Q: A lone tyrosine sits among the leucines, valines and polar residues of a helical face on this Pseudomonas peptidase, whose sequence here may be just one domain. How does the starting nanobody meet it?

Target: MALNKSTQELKRHLKGTATNLENTAEEILKLASQMNDVDVTAVLQMVNRLYSDADQLKAYADEVKAKRIVRAKPL

Starting nanobody: EVQLVESGGGVVQPGRSLRLSCAASGFTISDYSMHWVRQAPGKGLEWIGNINSEGSTNYNPSLKSLVTISRDDSTNTLYLQMNSLRAEDTAIYYCARARGSGSSGYGSGLLMGYWGKGTLVTVSS

Folding the sequences together gives this model.
């Protein structure tokens, strides 16, 4: 059974946001590498939160695909 | 259980090359962003680079011309190739896995929540 249009858009937005978080994490690591007085351990911990959130959004997108998460009506 | 074991360290002369290995078990290495980080004596951590699940590499711009990260999915092993080694490259080298989301929850998701014990590289004449 196909997803309705509003639910397909939700899946797309979840995946797109996850990708943005991952790209941001990689940019933060590159920028922090150029800085002198940065606590790299703290940066790595912050970046891990971005990876964790991205993976959670991908898991939600999978639930949308499996119809465990739906929008009740098209927008 | 997730384990990471680095190897290949030792004493090398300046100007030489060295390849470090990181044997991973308990997970599939290609499913995660894998990182190399080092710590010189008396200094803080320095990020070297990563290879993400899509196989793309990113590097610390200061090290980019000297290092290459790769992986071998058939042996579940991460590699760090280092060229033109200098005394300042003396450090303990760690591999780490970026932690994905999950029930491990809020505030417990350390980047590289899984670290190896490290392998010592000493560059000395």
């Amino acid at each position: 059974m196909a997803l309705n249009k509003s639910t397909q858009e939700l899946k797309r937005h979840l995946k797109g946001t996850a990708t943005n978080l991952e790209n941001t994490a990689e940019e933060i690591l590159k920028l922090a590498s150029q800085m002198n007085d940065v606590d790299v351990t703290a940066v790595l911990q912050m970046v891990n939160r971005l990876y964790s959130d991205a993976d959670q959004l991908k898991a939600y997108a999978d639930e949308v695909k499996a119809k465990r998460i739906v929008r009740a009506k098209p927008l | 259980e997730v384990q990471l074991v680095e190897s290949g360290g030792g004493v090398v002369q300046p100007g030489r090359s060295l390849r470090l290995s990181c044997a991973a078990s308990g997970f599939t290495i290609s499913d995660y962003s894998m990182h190399w980080v080092r710590q010189a004596p008396g200094k803080g951590l320095e990020w070297i680079g990563n290879i993400n699940s899509e196989g793309s590499t990113n590097y610390n711009p200061s090290l980019k011309s000297l290092v290459t990260i790769s992986r071998d999915d058939s042996t579940n092993t991460l590699y760090l190739q280092m060229n033109s080694l200098r005394a300042e490259d003396t450090a303990i080298y760690y591999c780490a896995r970026a932690r994905g989301s999950g029930s491990s929850g809020y505030g417990s998701g350390l980047l590289m929540g899984y670290w190896g014990k490290g392998t010592l590289v000493t560059v000395s004449s």

A: Every structure and outcome here is a computer prediction, with nothing measured at the bench. Numbering runs sequentially along each chain, not by an antibody scheme. That tyrosine, target Tyr51, lies against binder Ser33 and Ala98. The binder's CDR2 hydrogen-bonds to target Glu26, its CDR3 backbone bonds to target Asn48, and its framework covers target Leu29, Val40 and Leu44.

Q: With the best design so far as each trial's reference, what does A98L in CDR3 do?

A: It is predicted to bind better and becomes the reference. Alanine touches only target Tyr51, while leucine also reaches Leu44 and Val47 and makes a backbone hydrogen bond to Asn48. It probably fills nonpolar space that alanine leaves empty. Binder Arg99 also gains a salt bridge to target Glu22.

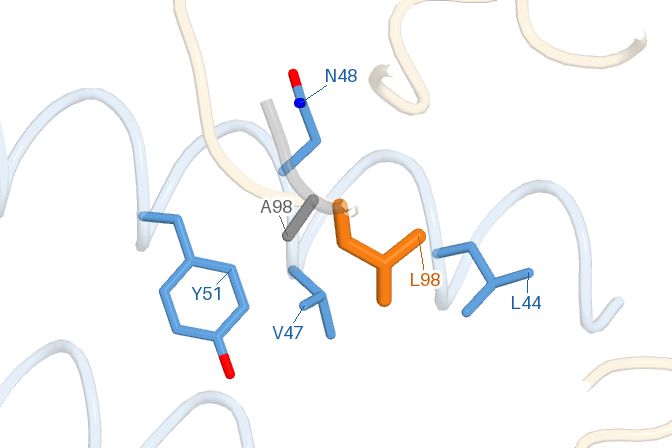
A98L, with the old side chain gray, the new one orange, and target Leu44, Val47, Asn48 and Tyr51 blue. Only one of the repeated predictions is pictured each time, with dashes for its possible hydrogen bonds; the text counts only contacts that most of the models share.

Q: What about G113D, further along CDR3?

A: Predicted binding is far worse. The glycine only grazes target Asn48, and with aspartate the binder cannot be placed reliably. The loop may need glycine's small size or backbone freedom.

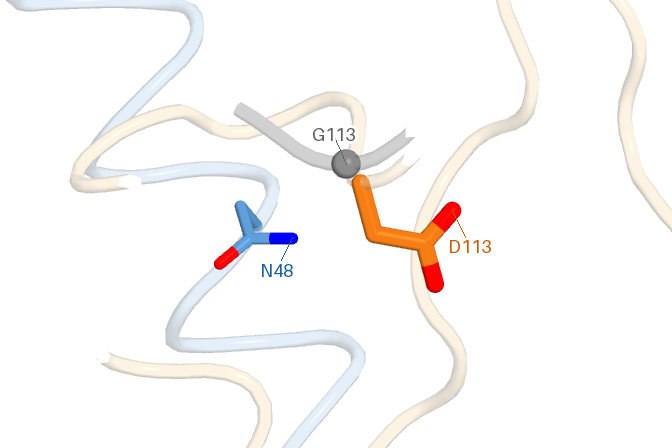
G113D laid onto the earlier pose, near target Asn48.

Q: And L98Y?

A: It is predicted to bind about as well, so leucine stays. Tyrosine keeps target Tyr51 but trades Leu44, Val47 and Asn48 for Ser52 and Asp55. Binder Asn50 and Asn52 gain hydrogen bonds, which may offset the losses.

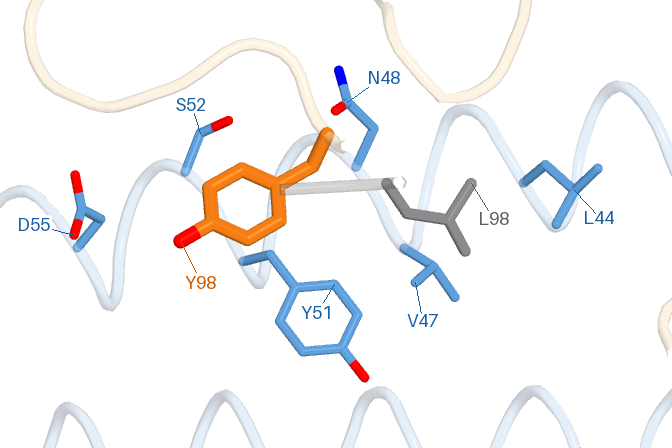
L98Y among target Leu44, Val47, Tyr51, Ser52 and Asp55.

Q: How does N52Y + L111D fare, in CDR2 and CDR3?

A: The pair is predicted to bind worse. Tyrosine rests on target Glu26, which the asparagine hardly reaches, and aspartate turns a faint contact with target Asn48 into a backbone hydrogen bond. However, binder Leu98 loses its own bond to Asn48 and its contact with target Tyr51. Neither mutation can be blamed alone.

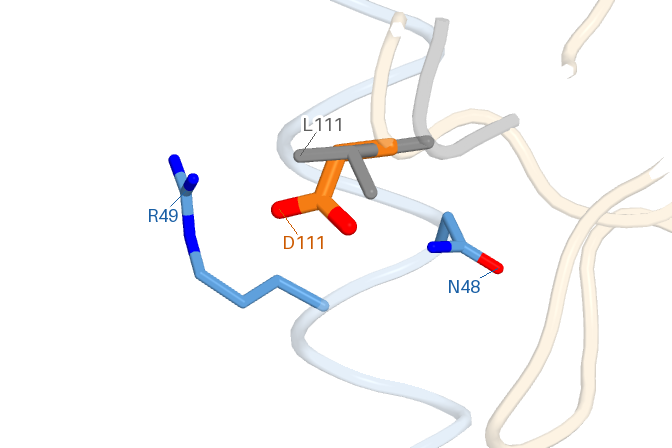
L111D beside target Asn48 and Arg49.

Q: What happens with L98G?

A: This variant is predicted to bind far worse, in a different pose. Glycine has no side chain to lay against target Leu44, Val47 and Tyr51, and makes no lasting contact. The leucine appears to anchor the loop.

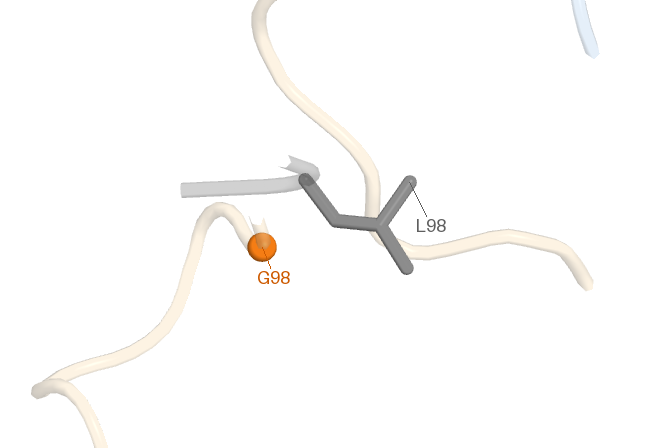
L98G, with the old binder laid onto the new pose.

Q: And L98N?

A: Again, far worse predicted binding. Asparagine touches target Tyr51 and hydrogen-bonds to Asp55, but abandons Leu44 and Val47. Since it is close to leucine in size, its polarity is the likely problem.

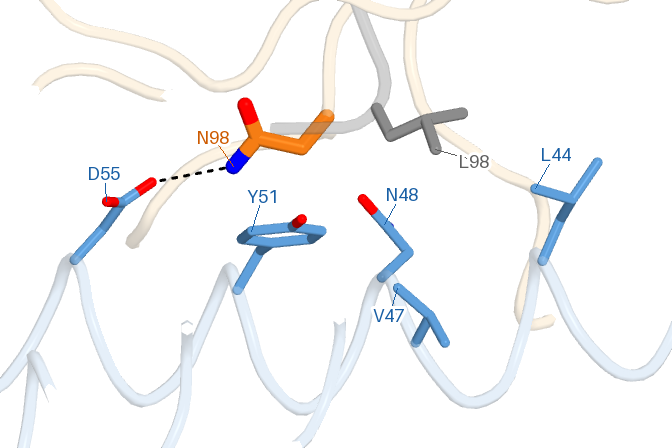
L98N with target Leu44, Val47, Tyr51 and Asp55.

Q: What does N52H + L98Y give?

A: A design predicted to bind far worse. Histidine adds hydrogen bonds to target Glu22 and Glu26, but the pose shifts, binder Tyr98 holds only target Tyr51, and binder Leu45 leaves target Val40. L98Y alone is neutral, which implicates the histidine or the combination.

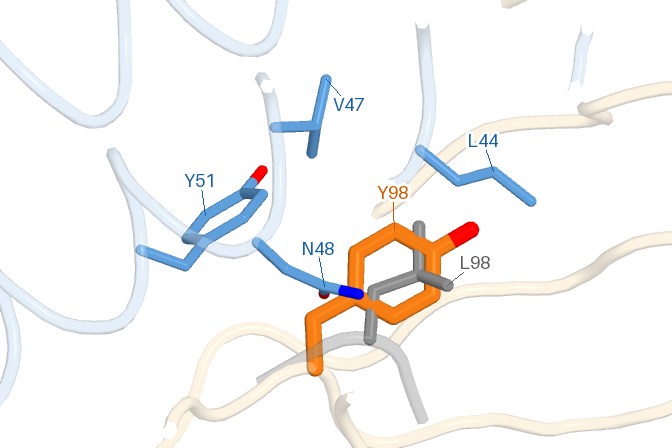
L98Y near target Leu44, Val47, Asn48 and Tyr51.

Q: How about E54G + L111D, in CDR2 and CDR3?

A: This design is predicted to bind better, and both mutations enter the reference. Binder position 54 has no stable contact before or after. Asp111 gains a backbone hydrogen bond to target Asn48 as binder Leu98 loses one. That exchange does not clearly explain the gain, and the credit cannot be divided.

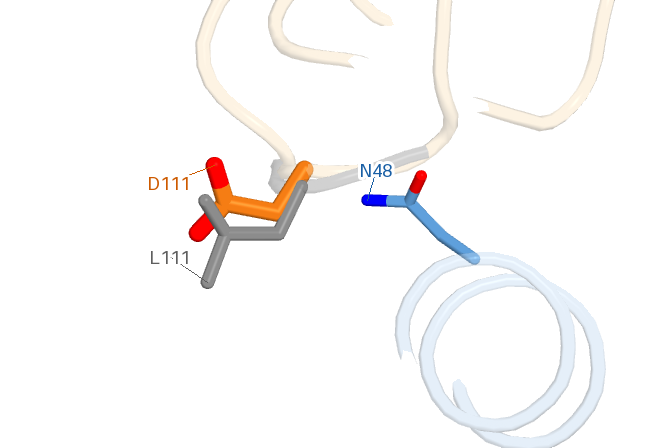
L111D next to target Asn48.

Q: What does L98A do on this reference?

A: Restoring alanine makes predicted binding far worse. It keeps target Tyr51 but falls short of Leu44 and Val47, again suggesting that nonpolar bulk matters here.

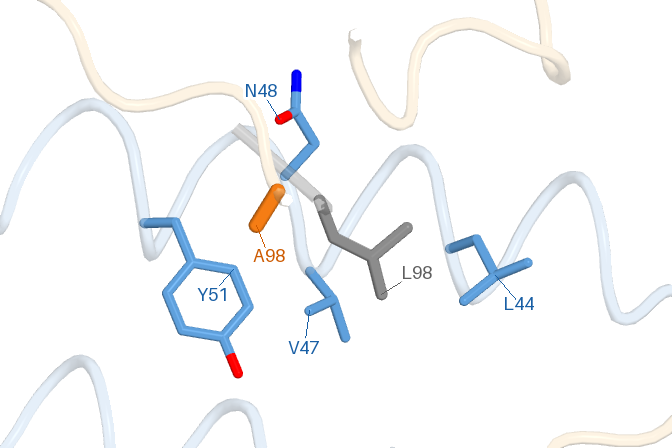
L98A facing target Leu44, Val47, Asn48 and Tyr51.

Q: And L98G in this setting?

A: It too is predicted to bind far worse. Without the side chain that meets target Leu44, Val47 and Tyr51, no dependable pose emerges.

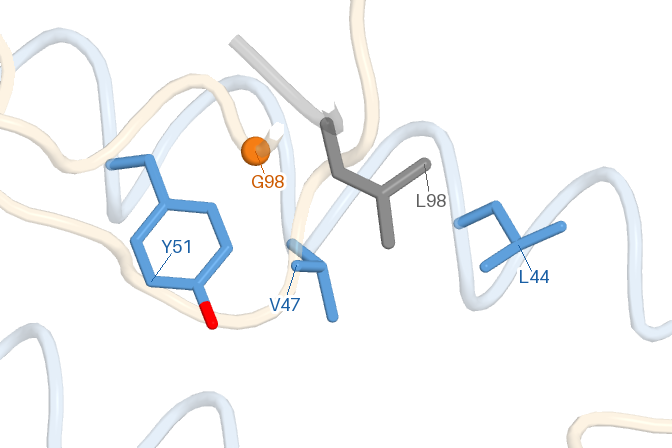
L98G laid onto the earlier pose, with target Leu44, Val47 and Tyr51.

Q: What about L98V + R99K, neighbours in CDR3?

A: The prediction is far worse binding, with a shifted pose. The shorter valine touches only target Asn48. Arginine lies against target Tyr51 and forms salt bridges with Glu22 and Asp55, whereas lysine merely brushes Asn48. Either mutation could drive the loss.

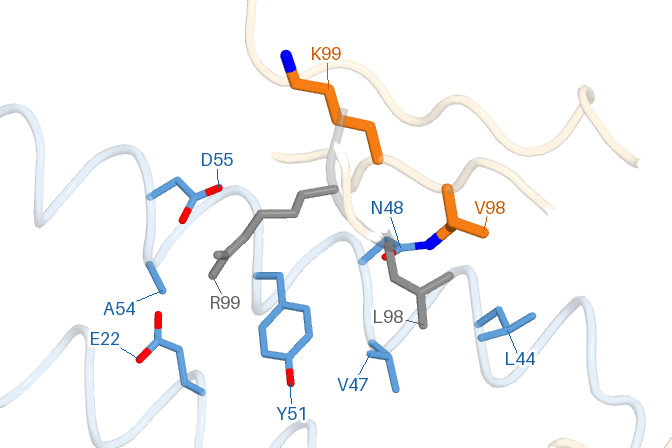
L98V + R99K with target Glu22, Leu44, Val47, Asn48, Tyr51 and Asp55.

Q: How does N50T in CDR2 compare?

A: Predicted binding is about the same, and the reference stands. Asparagine hydrogen-bonds to target Glu26, while threonine only skims Glu26 and Leu29, so that bond seems dispensable.

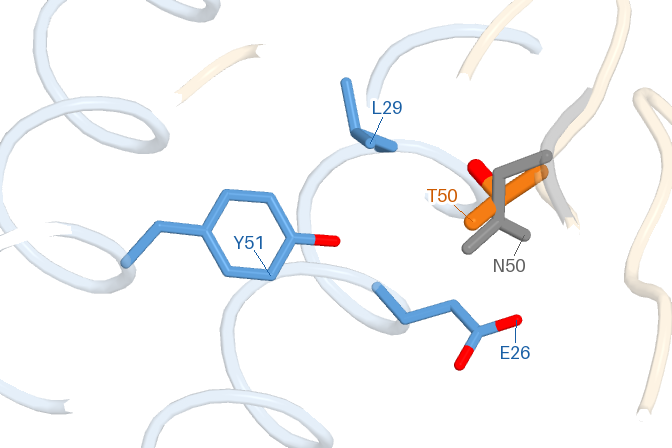
N50T near target Glu26, Leu29 and Tyr51.

Q: And L98G + R99K?

A: The pair is predicted to bind far worse. No trustworthy pose shows what replaces leucine's packing or arginine's salt bridges. L98G alone has the same outcome, so this says little about lysine.

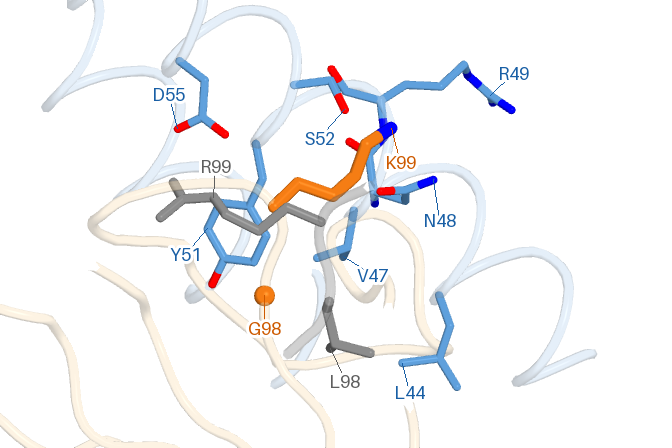
L98G + R99K laid onto the earlier pose, with target Leu44, Val47, Tyr51 and Asp55.

Q: What does N52Q do?

A: The longer amide is predicted to bind worse. Both versions scarcely reach target Glu26, but binder His35 now loses target Tyr51, and binder Asn50 stops packing against Glu26. The extra length may disturb its neighbours.

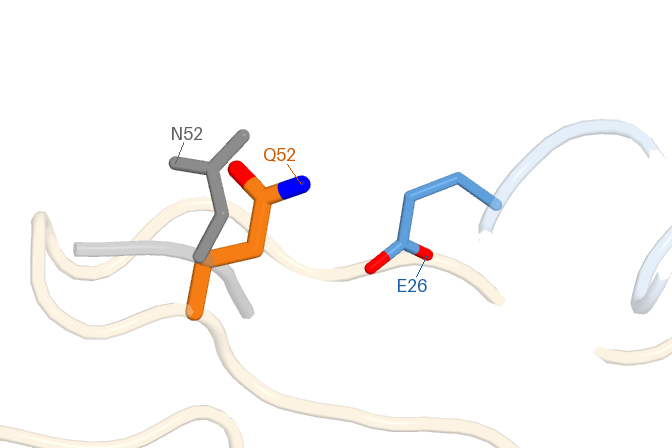
N52Q beside target Glu26.

Q: What about M112R in CDR3?

A: Far worse binding is predicted. Methionine lies against target Thr41 and Leu44, while arginine only grazes Asn48, and binder Leu98 loses target Leu44 and Val47. A charge probably suits this largely nonpolar patch poorly.

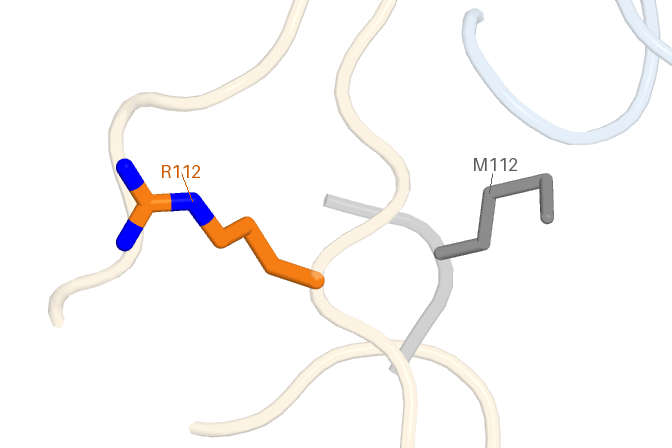
M112R, with the old binder laid onto the new pose.

Q: And R99G?

A: It is predicted to bind better and becomes the reference. Arginine's salt bridges to target Glu22 and Asp55 disappear, but so does its positive charge near target Lys58. Glycine's backbone bonds to target Asn48, and binder Asn50, Asn52 and Ser53 gain hydrogen bonds to target Tyr51, Glu26 and Lys58, respectively. Less repulsion and a closer CDR2 fit may outweigh the lost bridges and binder Leu98's lost contact with target Leu44.

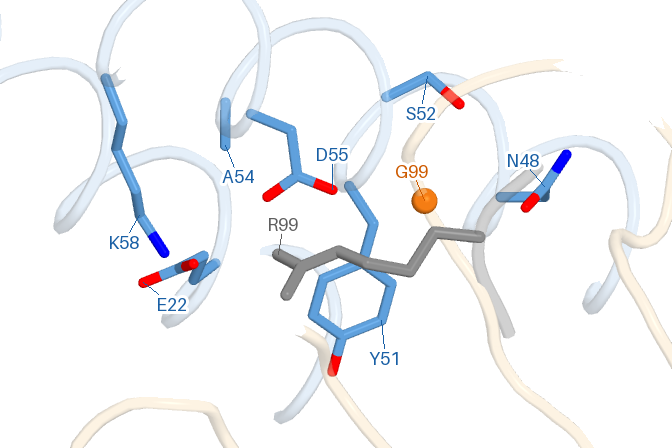
R99G among target Glu22, Asn48, Tyr51, Asp55 and Lys58.

Q: How does M112F fare?

A: It is predicted to bind much the same, so methionine stays. Phenylalanine keeps target Leu44 and Gln45 and swaps Thr41 for Asn48. The position appears to accept more than one hydrophobic shape.

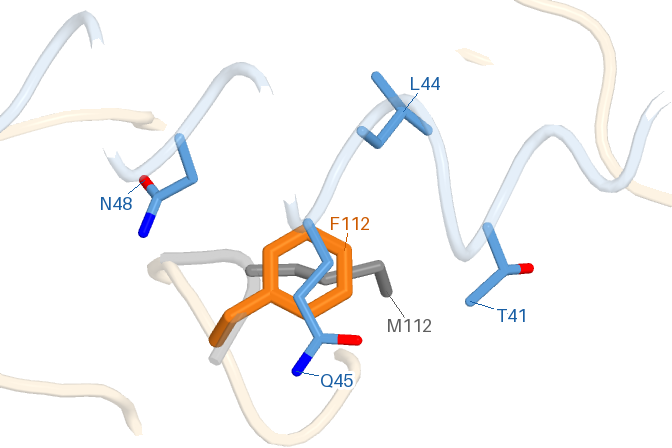
M112F with target Thr41, Leu44, Gln45 and Asn48.

Q: What about L110K, also in CDR3?

A: Predicted binding is essentially unchanged, and leucine is kept. Both residues hydrogen-bond to target Gln45 through the backbone, which may be why the side chain matters little.

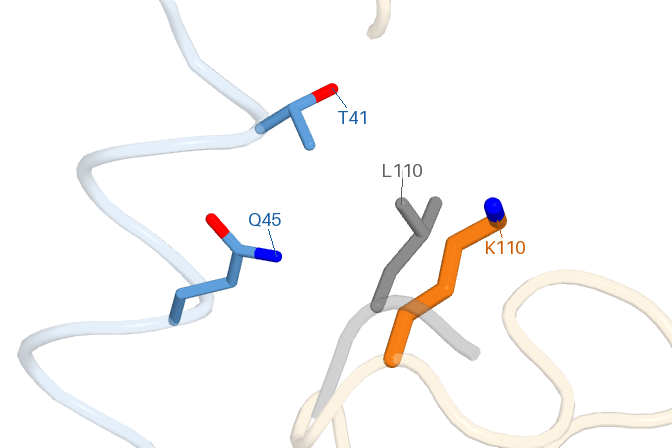
L110K near target Thr41 and Gln45.

Q: And Y32K in CDR1?

A: It is predicted to bind about equally well and is not carried forward. Tyrosine hardly touches target Asp55, whereas lysine forms a salt bridge with it. Binder Asn50 and Ser53 lose hydrogen bonds while others form, so the changes may cancel.

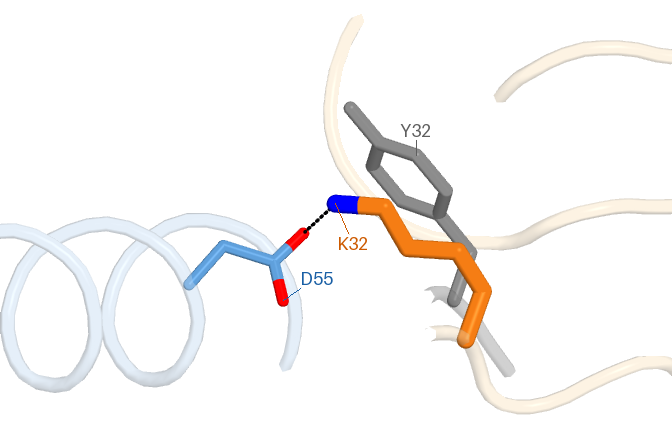
Y32K beside target Asp55.

Q: Which design is best overall?

A: The one carrying E54G + A98L + R99G + L111D, which has a confidently modelled interface and is predicted to bind far better than the start.

Its sequence is: EVQLVESGGGVVQPGRSLRLSCAASGFTISDYSMHWVRQAPGKGLEWIGNINSGGSTNYNPSLKSLVTISRDDSTNTLYLQMNSLRAEDTAIYYCARLGGSGSSGYGSGLDMGYWGKGTLVTVSS

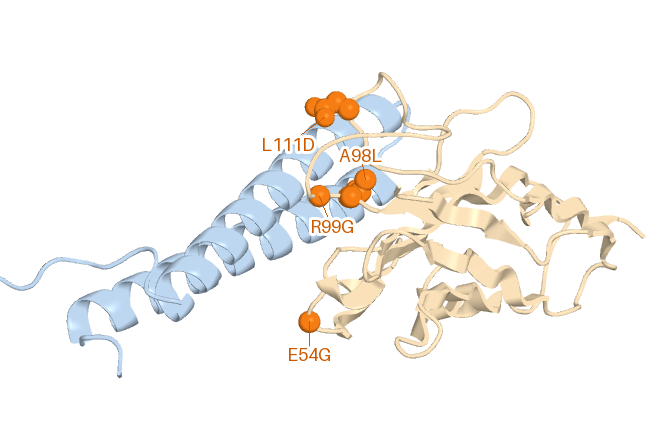
The final complex, with the target pale blue, the binder pale orange and side chains that differ from the start as orange spheres.

Q: What does this target want from a binder?

A: The predictions favor bulky, mostly nonpolar side chains at two CDR3 positions: leucine or tyrosine at 98, against target Tyr51, and methionine or phenylalanine at 112, against target Leu44. They prefer glycine to arginine at binder position 99, in a loop whose backbone bonds to target Gln45, Asn48, Ser52 and Asp55. Binder Asp111 ends up in a salt bridge with target Arg49, though its benefit appears only alongside E54G.

Around that core, small polar CDR2 residues bond to target Glu26, Tyr51 and Lys58, with asparagine preferred at binder position 52. The binder's hydrophobic framework residues Leu45, Trp47 and Trp115, never varied, cover target Val40, Leu29 and Leu44.

On the binder, the predictions argue against glycine, alanine or asparagine at 98, arginine at 112, aspartate at 113 and probably larger side chains at 52. They also favor a close fit over simply adding salt bridges.